# Shaping a nanobody against a VbhA antitoxin domain

A phenylalanine, the only one in the site, presents its ring from a helix, with glutamates close by. It belongs to our target, an antitoxin VbhA domain-containing protein from the Rhizobium/Agrobacterium group. The binder is a nanobody of 112 residues.

Target sequence: MKPIYLDWSDAEGVSFNLRTSGLWPFEVQEISAAFVSAGYVVHGVSHFVSTTQPNPGGPHTITDALEAIGYKVEHQGEAAEAVARERRRQVFEAVDKIEPFAAIQPTEEVAAIRAKWIAGEISDEEAIASVQAMLDEFDGRKSH

Starting nanobody: EVQLVESGGGLVQAGGSLRLSCVASGITDSLVYMAWYRQPPGNERDWVATINDDNTLYADSVKGRFTVSRDNAKNTLYLQMNSLEPEDTATYYCWDRYREIWGQGTLVTVSS

Predicted structure:
């Protein structure tokens, strides 16, 4: 199943265009209802604007609404990076609450790696390798 | 082979109720993404309601009046239609999004 493409005009979740190529009119009706349920209104044939501005959570809410009716969604432009950045931040918040991570004070080095990963400056693989290296060093200090 | 068969259509007075059924046959896995569409006489097909597991979404014109539901044990999709209006007159189709198949439709006529 091909994804639904949304072309965002901003990074604040304010407005986007629905790419309608390859969609039947009745599919557009269904998808548009999902956008309305996520707090967006139509401003033209395929342009949608948030009723709340700014709406930085809007791309996430739209993703949830479309997936609930069986569509995959792909965000394009500035909102795509903002969605990815927020998801990475949420992962770190969840990890920080799990032992043994909850017992570890983050070093300046850990905080810098975290900030780079959230910003998208390092890959998921690089972030995982760095976290593993820190866990190995933590275990080494406990052994001594 | 997989088939969808709608039933439950007919003639009803305005304000009345009908329940449509869509029975899937020849399937080996569950119904996941299902929808109801309708085609009024002489008009384009319109979206009515969608169900995915327990998540539902409705067109504004039917909210509060129509309810979509599913019985996975019977591989059957339902559309409960209450407070019917003449504007609801159409051939109603069920759609399986994953398999991309339509039923043959069932006609609902709502008289004033």
């Amino acid at each position: 199943m091909k994804p639904i493409y949304l072309d965002w005009s901003d990074a604040e979740g304010v407005s986007f265009n629905l790419r309608t190529s390859g969609l039947w009119p009745f599919e557009v009706q269904e998808i548009s209802a999902a956008f309305v349920s996520a707090g967006y209104v139509v401003h033209g044939v395929s342009h949608f604007v948030s009723t709340t501005q700014p709406n930085p959570g809007g791309p996430h809410t739209i993703t949830d609404a479309l997936e609930a009716i069986g569509y995959k969604v792909e965000h394009q432009g500035e909102a795509a990076e903002a969605v990815a950045r927020e998801r990475r931040r949420q992962v770190f918040e969840a990890v920080d609450k799990i032992e043994p991570f909850a017992a570890i004070q983050p070093t300046e080095e850990v905080a810098a790696i975290r900030a780079k990963w959230i910003a998208g400056e390092i890959s998921d693989e690089e972030a995982i390798a760095s976290v593993q290296a820190m866990l190995d060093e933590f275990d080494g200090r406990k052994s001594h | 082979e997989v088939q969808l068969v709608e039933s439950g259509g007919g003639l009803v007075q305005a304000g009345g109720s009908l329940r449509l059924s869509c029975v899937a046959s020849g399937i080996t896995d569950s119904l996941v993404y299902m929808a109801w569409y309708r085609q009024p006489p002489g008009n384009e097909r319109d979206w009515v309601a969608t169900i995915n597991d327990d998540n539902t979404l409705y067109a504004d014109s039917v909210k509060g009046r129509f309810t979509v539901s599913r019985d996975n044990a019977k591989n059957t999709l339902y559309l409960q239609m209450n407070s019917l209006e003449p504007e609801d007159t159409a051939t109603y189709y069920c759609w399986d999004r994953y398999r991309e198949i339509w039923g043959q439709g069932t006609l609902v006529t709502v008289s004033s």

Every structure and outcome here comes from computational prediction, and none has been confirmed by experiment. Residues are numbered sequentially along each chain, without an antibody numbering scheme. The starting design has no reliably predicted position on the target.

## Step 1: Y33H and R99K

With Y33H in CDR1 and R99K in CDR3, predicted affinity rises relative to the start. The binder now settles into a defined position, with its His33 grazing target Gly70 and its Lys99 making no lasting contact. Such sparse contacts do not reveal which substitution helps. Both carry forward.

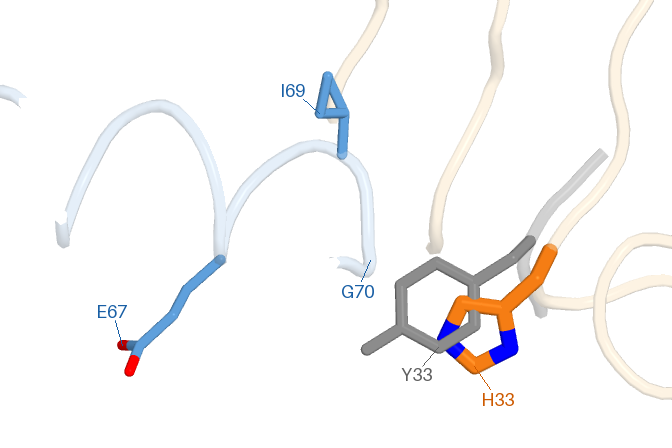
Y33H beside target Glu67, Ile69 and Gly70, with the old side chain gray, the new one orange and target residues blue. Only one of the repeated predictions is pictured each time, with dashes for its possible hydrogen bonds; the text goes by what most predictions agree on, which may be fewer bonds.

## Step 2: T50Q and L57P

With T50Q and L57P in CDR2, the nanobody likely ranks far below the best design so far in predicted binding. Before the change, binder Thr50 hydrogen-bonds to target Glu30 and rests against it and Ile69, while binder Leu57 covers target Ala33, Ala34 and Ile69. Afterward, no convincing complex emerges. Glutamine may be too long, or proline may bend the backbone. Neither is kept.

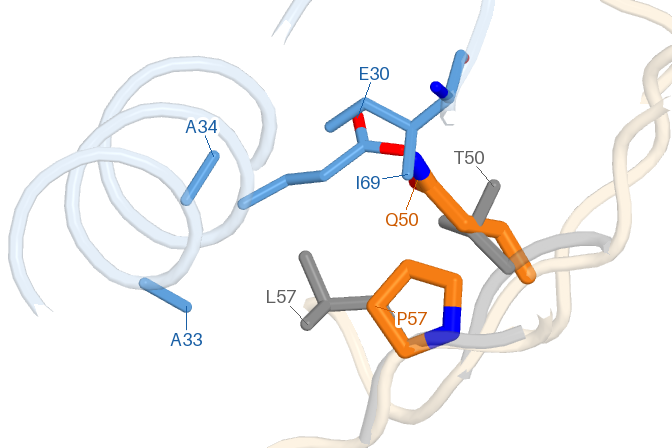
T50Q and L57P laid onto the earlier pose, with target Glu30, Ala33, Ala34 and Ile69.

## Step 3: H33R

H33R leaves the binder's predicted hold tighter than that of the best design so far. Where histidine only brushes target Gly70, arginine forms a salt bridge with Glu30, hydrogen-bonds to Tyr71 and the Ile69 backbone, and lies against Gly70 and Tyr71. Its long, positive side chain seems well suited to linking the acidic helix with the neighboring loop. Arg33 stays.

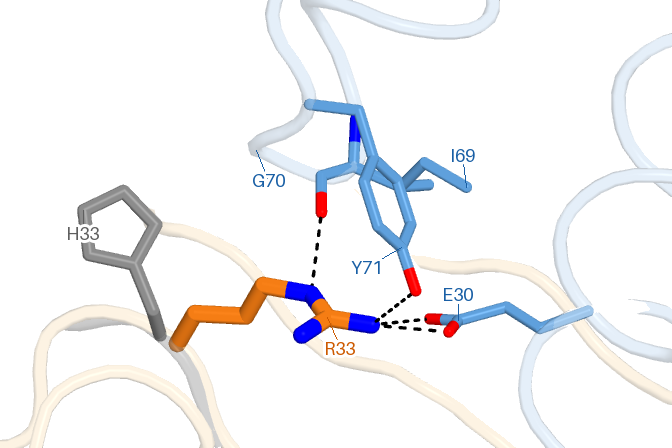
H33R with target Glu30, Ile69, Gly70 and Tyr71.

## Step 4: T50L

With T50L, the binder is predicted to grip the target far worse. Leucine cannot replace the hydrogen bond from binder Thr50 to target Glu30, and the nanobody no longer docks reliably. As a lone substitution, this suggests that the spot between target Glu30 and Ile69 needs threonine's hydroxyl, its compact shape, or both. Thr50 remains.

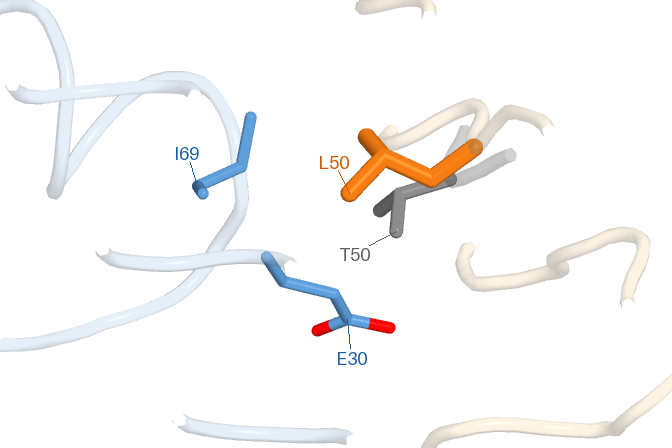
T50L with target Glu30 and Ile69.

## Step 5: R33Y and N52S

Computed binding strength for the variant with R33Y and N52S seems far lower than for the best design so far. Tyrosine removes the charge that pairs with target Glu30. Serine shortens binder Asn52, a CDR2 residue that hydrogen-bonds to the target's Ala68 backbone and touches Ile69. The variant has no dependable placement, and either change could be responsible. Both are dropped.

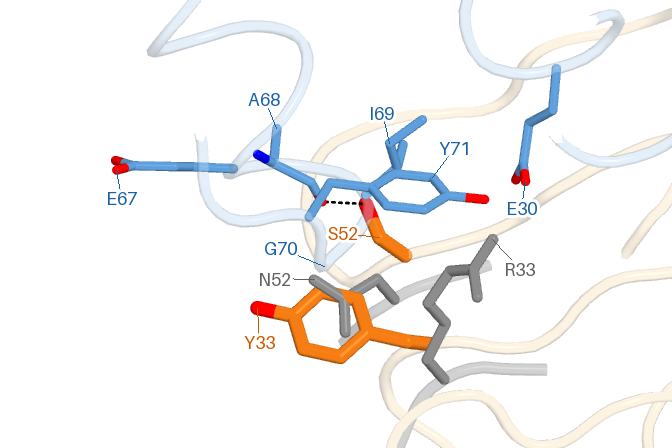
R33Y and N52S with target Glu30 and the stretch from Glu67 to Tyr71.

## Step 6: T50N and L57I

T50N and L57I are expected to make the nanobody a far looser binder than the best design so far. Both look conservative, yet the predicted complex loses its definition. Asparagine stays polar but may fit differently against target Glu30 and Ile69, while isoleucine branches earlier than leucine and may sit poorly on target Ala33 and Ala34. The pair is discarded.

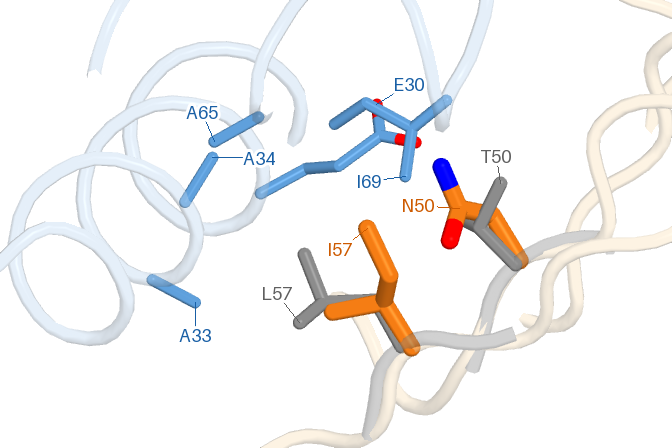
T50N and L57I overlaid on the earlier pose, near target Glu30, Ala33, Ala34 and Ile69.

## Step 7: N52D

With N52D on the binder, predicted affinity falls sharply relative to the best design so far, and no clear binding position remains. Aspartate is about the size of asparagine, but lacks the amide that donates a hydrogen bond to the target's Ala68 backbone. Its negative charge may also be unwelcome near target Glu67. Asn52 is retained.

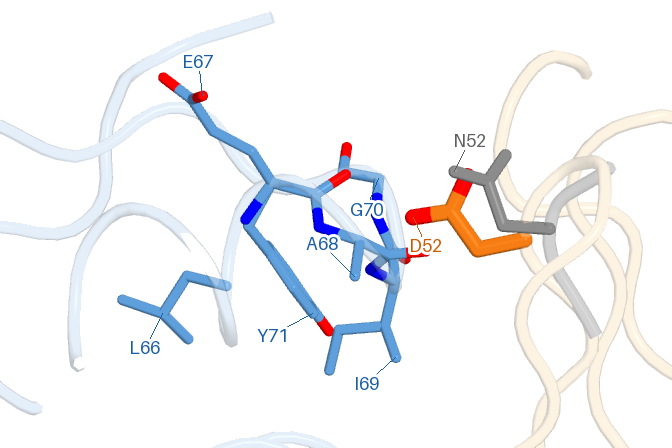
N52D laid onto the earlier pose, beside target residues Leu66 through Tyr71.

## Step 8: D29F and D53G

With D29F in CDR1 and D53G in CDR2, the nanobody likely ranks above the best design so far in predicted binding. Neither position touches the target steadily, before or after, so contacts do not explain the gain. Shedding negative charge might help against an acidic site, or the loops might settle differently. Both substitutions carry forward.

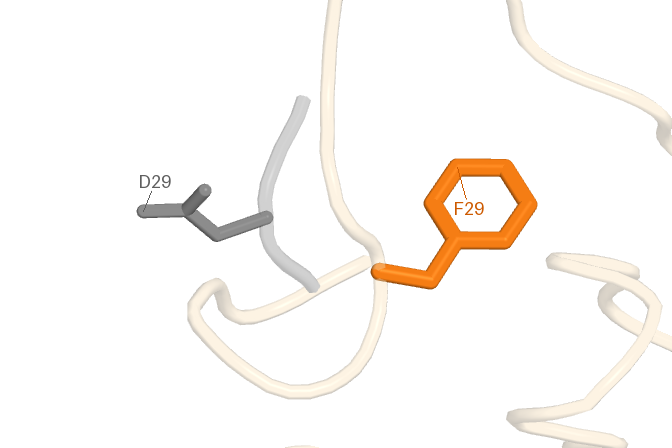
D29F, with the old binder laid onto the new pose and no target residue near enough to draw.

## Step 9: W95P and Y98D

W95P and Y98D, both in CDR3, tighten the modelled hold on the target compared with the best design so far. Proline gives up tryptophan's contact with target Phe26, and aspartate only skims target Met1, where tyrosine nestles. Binder Thr50 also stops packing against target Glu30, though their hydrogen bond survives. Meanwhile, binder Arg97 comes to rest on target Phe26, so a rearranged loop may outweigh the losses. Both are kept, with their separate effects unknown.

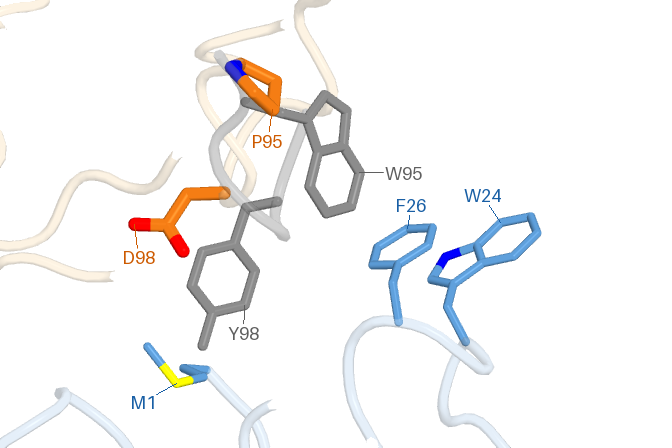
W95P and Y98D with target Met1, Trp24 and Phe26.

## Step 10: N55L and R97N

With N55L in CDR2 and R97N in CDR3, the binder's predicted grip is worse. Leucine still touches target Ala68 but loses asparagine's hydrogen bond to its backbone. Binder Asn97 abandons arginine's contacts with target Phe26 and Glu27, salt bridge included. Binder Lys99 pairs with that glutamate instead, apparently without making up the difference, while binder Arg33 lets go of target Tyr71. Neither substitution stays.

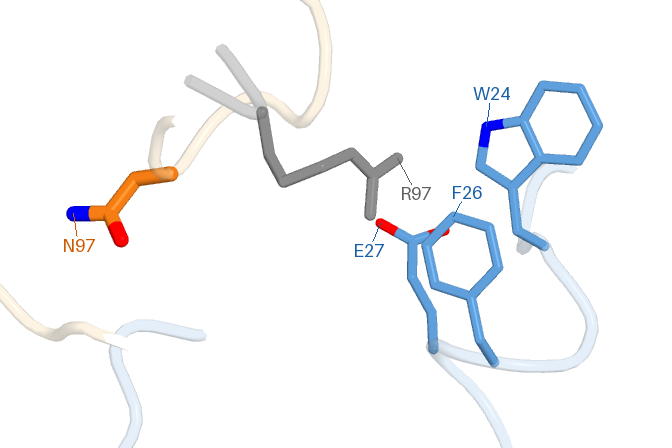
R97N with target Trp24, Phe26 and Glu27.

## Step 11: N55P

Modelled binding strength for the N55P variant seems lower than for the best design so far. Proline cannot donate a hydrogen bond and loses steady contact with target Ala68. Binder Arg33 again parts from target Tyr71, hinting that the disturbance spreads beyond CDR2. A new hydrogen bond from binder Tyr37 to target Glu30 does not appear to compensate. Asn55 remains.

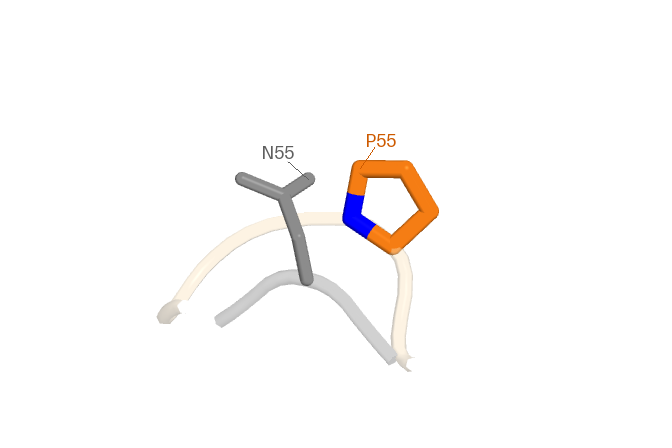
N55P, with the old binder overlaid on the new pose and no target residue within drawing range.

## Step 12: N52L and R97Y

N52L and R97Y are predicted to make the nanobody a looser binder than the best design so far. Leucine keeps contact with target Ile69 but loses Ala68 and its backbone hydrogen bond. Tyrosine leans on target Met1 in place of Phe26 and Glu27, and binder Lys99 again takes over the salt bridge. Either set of losses could account for the decline, and both substitutions are dropped.

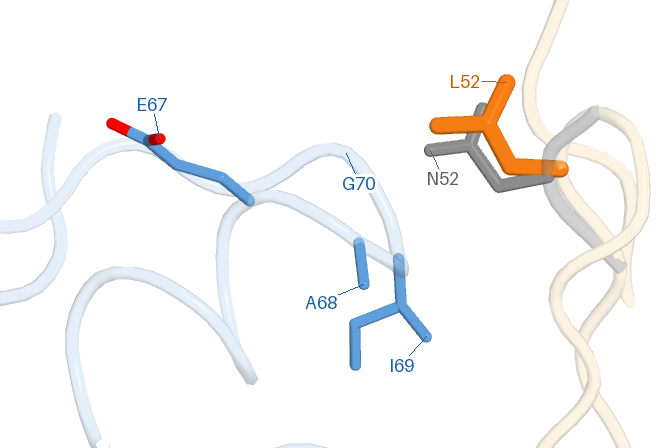
N52L with target Glu67, Ala68, Ile69 and Gly70.

## Step 13: T50P and Y58H

With T50P and Y58H in CDR2, computed affinity drops far below that of the best design so far, and the binder's placement becomes uncertain. Proline removes the hydroxyl that bonds to target Glu30, whereas binder Tyr58 has only a glancing contact with target Ala33 to lose. Step 4 makes position 50 the likelier cause, though this pair cannot prove it. Neither is adopted.

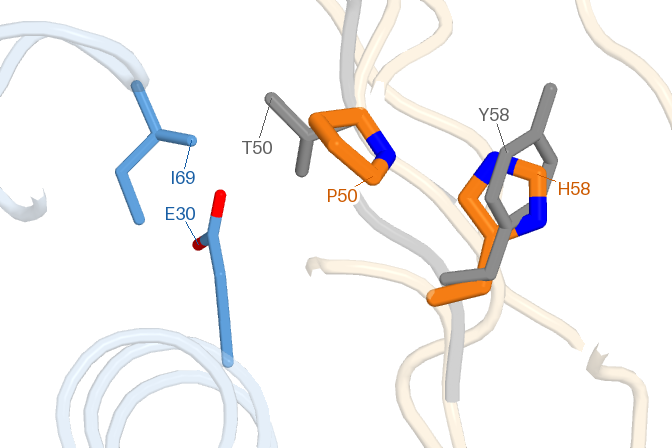
T50P and Y58H laid onto the earlier pose, with target Glu30 and Ile69.

## Step 14: N52S and D98W

With N52S and D98W, the binder is expected to grip the target far worse. Serine preserves the hydrogen bond to the target's Ala68 backbone and the contact with Ile69, losing only the packing against Ala68. Tryptophan sits more fully on target Met1 than aspartate does. These modest shifts do not explain so large a fall. Both substitutions are set aside.

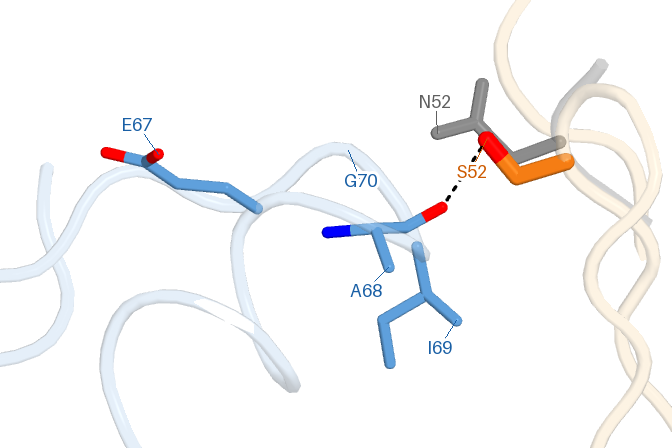
N52S beside target residues Glu67 through Gly70.

## Step 15: N55I and L57V

N55I and L57V leave the predicted hold looser than that of the best design so far. Isoleucine touches target Ala68 without hydrogen-bonding to it, and the shorter valine reaches target Ile69 but no longer Ala33 or Ala34. Among other shifts, binder Arg97 slips off target Phe26. Lost polar anchoring and thinner hydrophobic cover may both contribute. The pair is not kept.

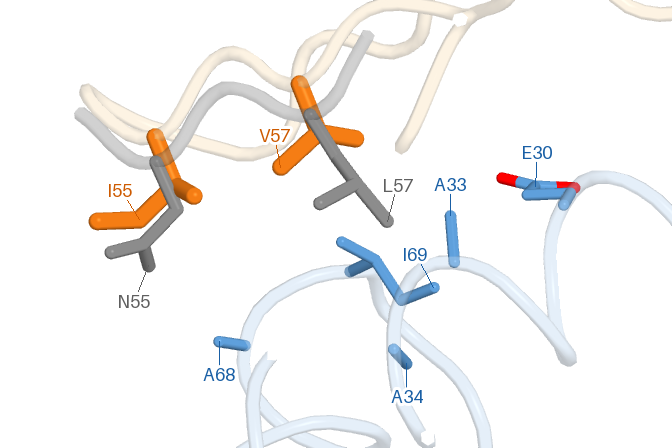
N55I and L57V with target Glu30, Ala33, Ala34, Ala68 and Ile69.

## Step 16: F29D and R33Y

With F29D and R33Y, both returns to starting residues, predicted binding strength seems far lower than for the best design so far. Binder position 29 has no stable contact either way. Tyrosine lies along target Ala68, Ile69 and Gly70 and hydrogen-bonds to the Glu67 backbone, but forfeits arginine's links to Glu30 and Tyr71. Binder Arg97 picks up target Glu30 while leaving Phe26, and binder Asn55 loses its hydrogen bond. Removing Arg33 is the more plausible cause, although it is not isolated here. Both reversions are dropped.

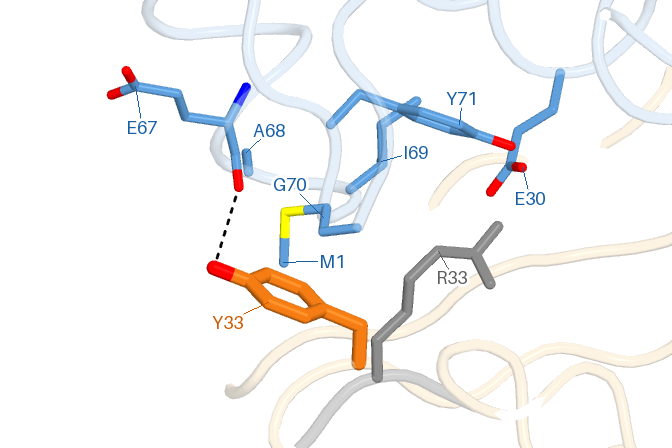
R33Y with target Met1, Glu30 and Glu67 through Tyr71.

## What this target wants from a binder

The best design overall comes from step 9 and carries D29F, Y33R, D53G, W95P, Y98D and R99K. Its predicted binding is far better than the start's, and its modelled interface is moderately confident.

Final nanobody: EVQLVESGGGLVQAGGSLRLSCVASGITFSLVRMAWYRQPPGNERDWVATINGDNTLYADSVKGRFTVSRDNAKNTLYLQMNSLEPEDTATYYCPDRDKEIWGQGTLVTVSS

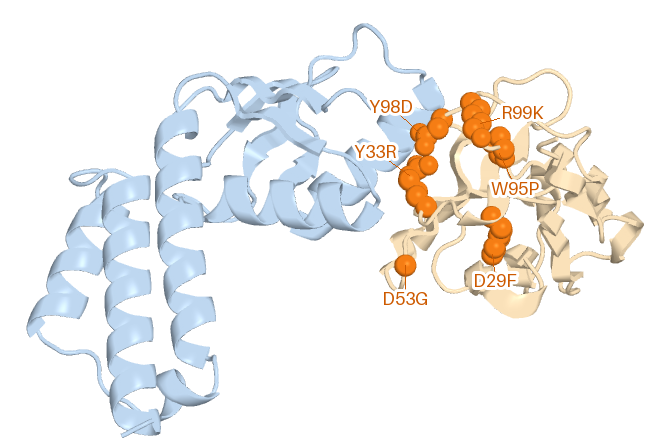
The whole final complex, with the target pale blue, the binder pale orange and side chains that differ from the start as orange spheres.

The predictions favor long, positive side chains facing the target's glutamates. Binder Arg33 ties target Glu30 to Ile69 and Tyr71, while binder Arg97 pairs with target Glu27 and rests on Phe26. The binder's framework residues Tyr37, Arg45, Trp47 and Trp102 also surround that ring, and its Asp46 and Trp47 backbone hydrogen-bond to target Gln29, though these framework positions go untested.

In CDR2, the predictions favor a compact hydroxyl at Thr50 for target Glu30, neutral amides at Asn52 and Asn55 for the target's Ala68 backbone, and a leucine at 57 to span target Ala33, Ala34 and Ile69. The preferences at binder positions 57 and 97 rest only on paired substitutions.

They disfavor tyrosine at binder position 33, negative charge at 52, nonpolar residues at 55, and every tested replacement of Thr50. Even a substitution that looks conservative can fare badly when it takes away a hydrogen-bond donor facing this target.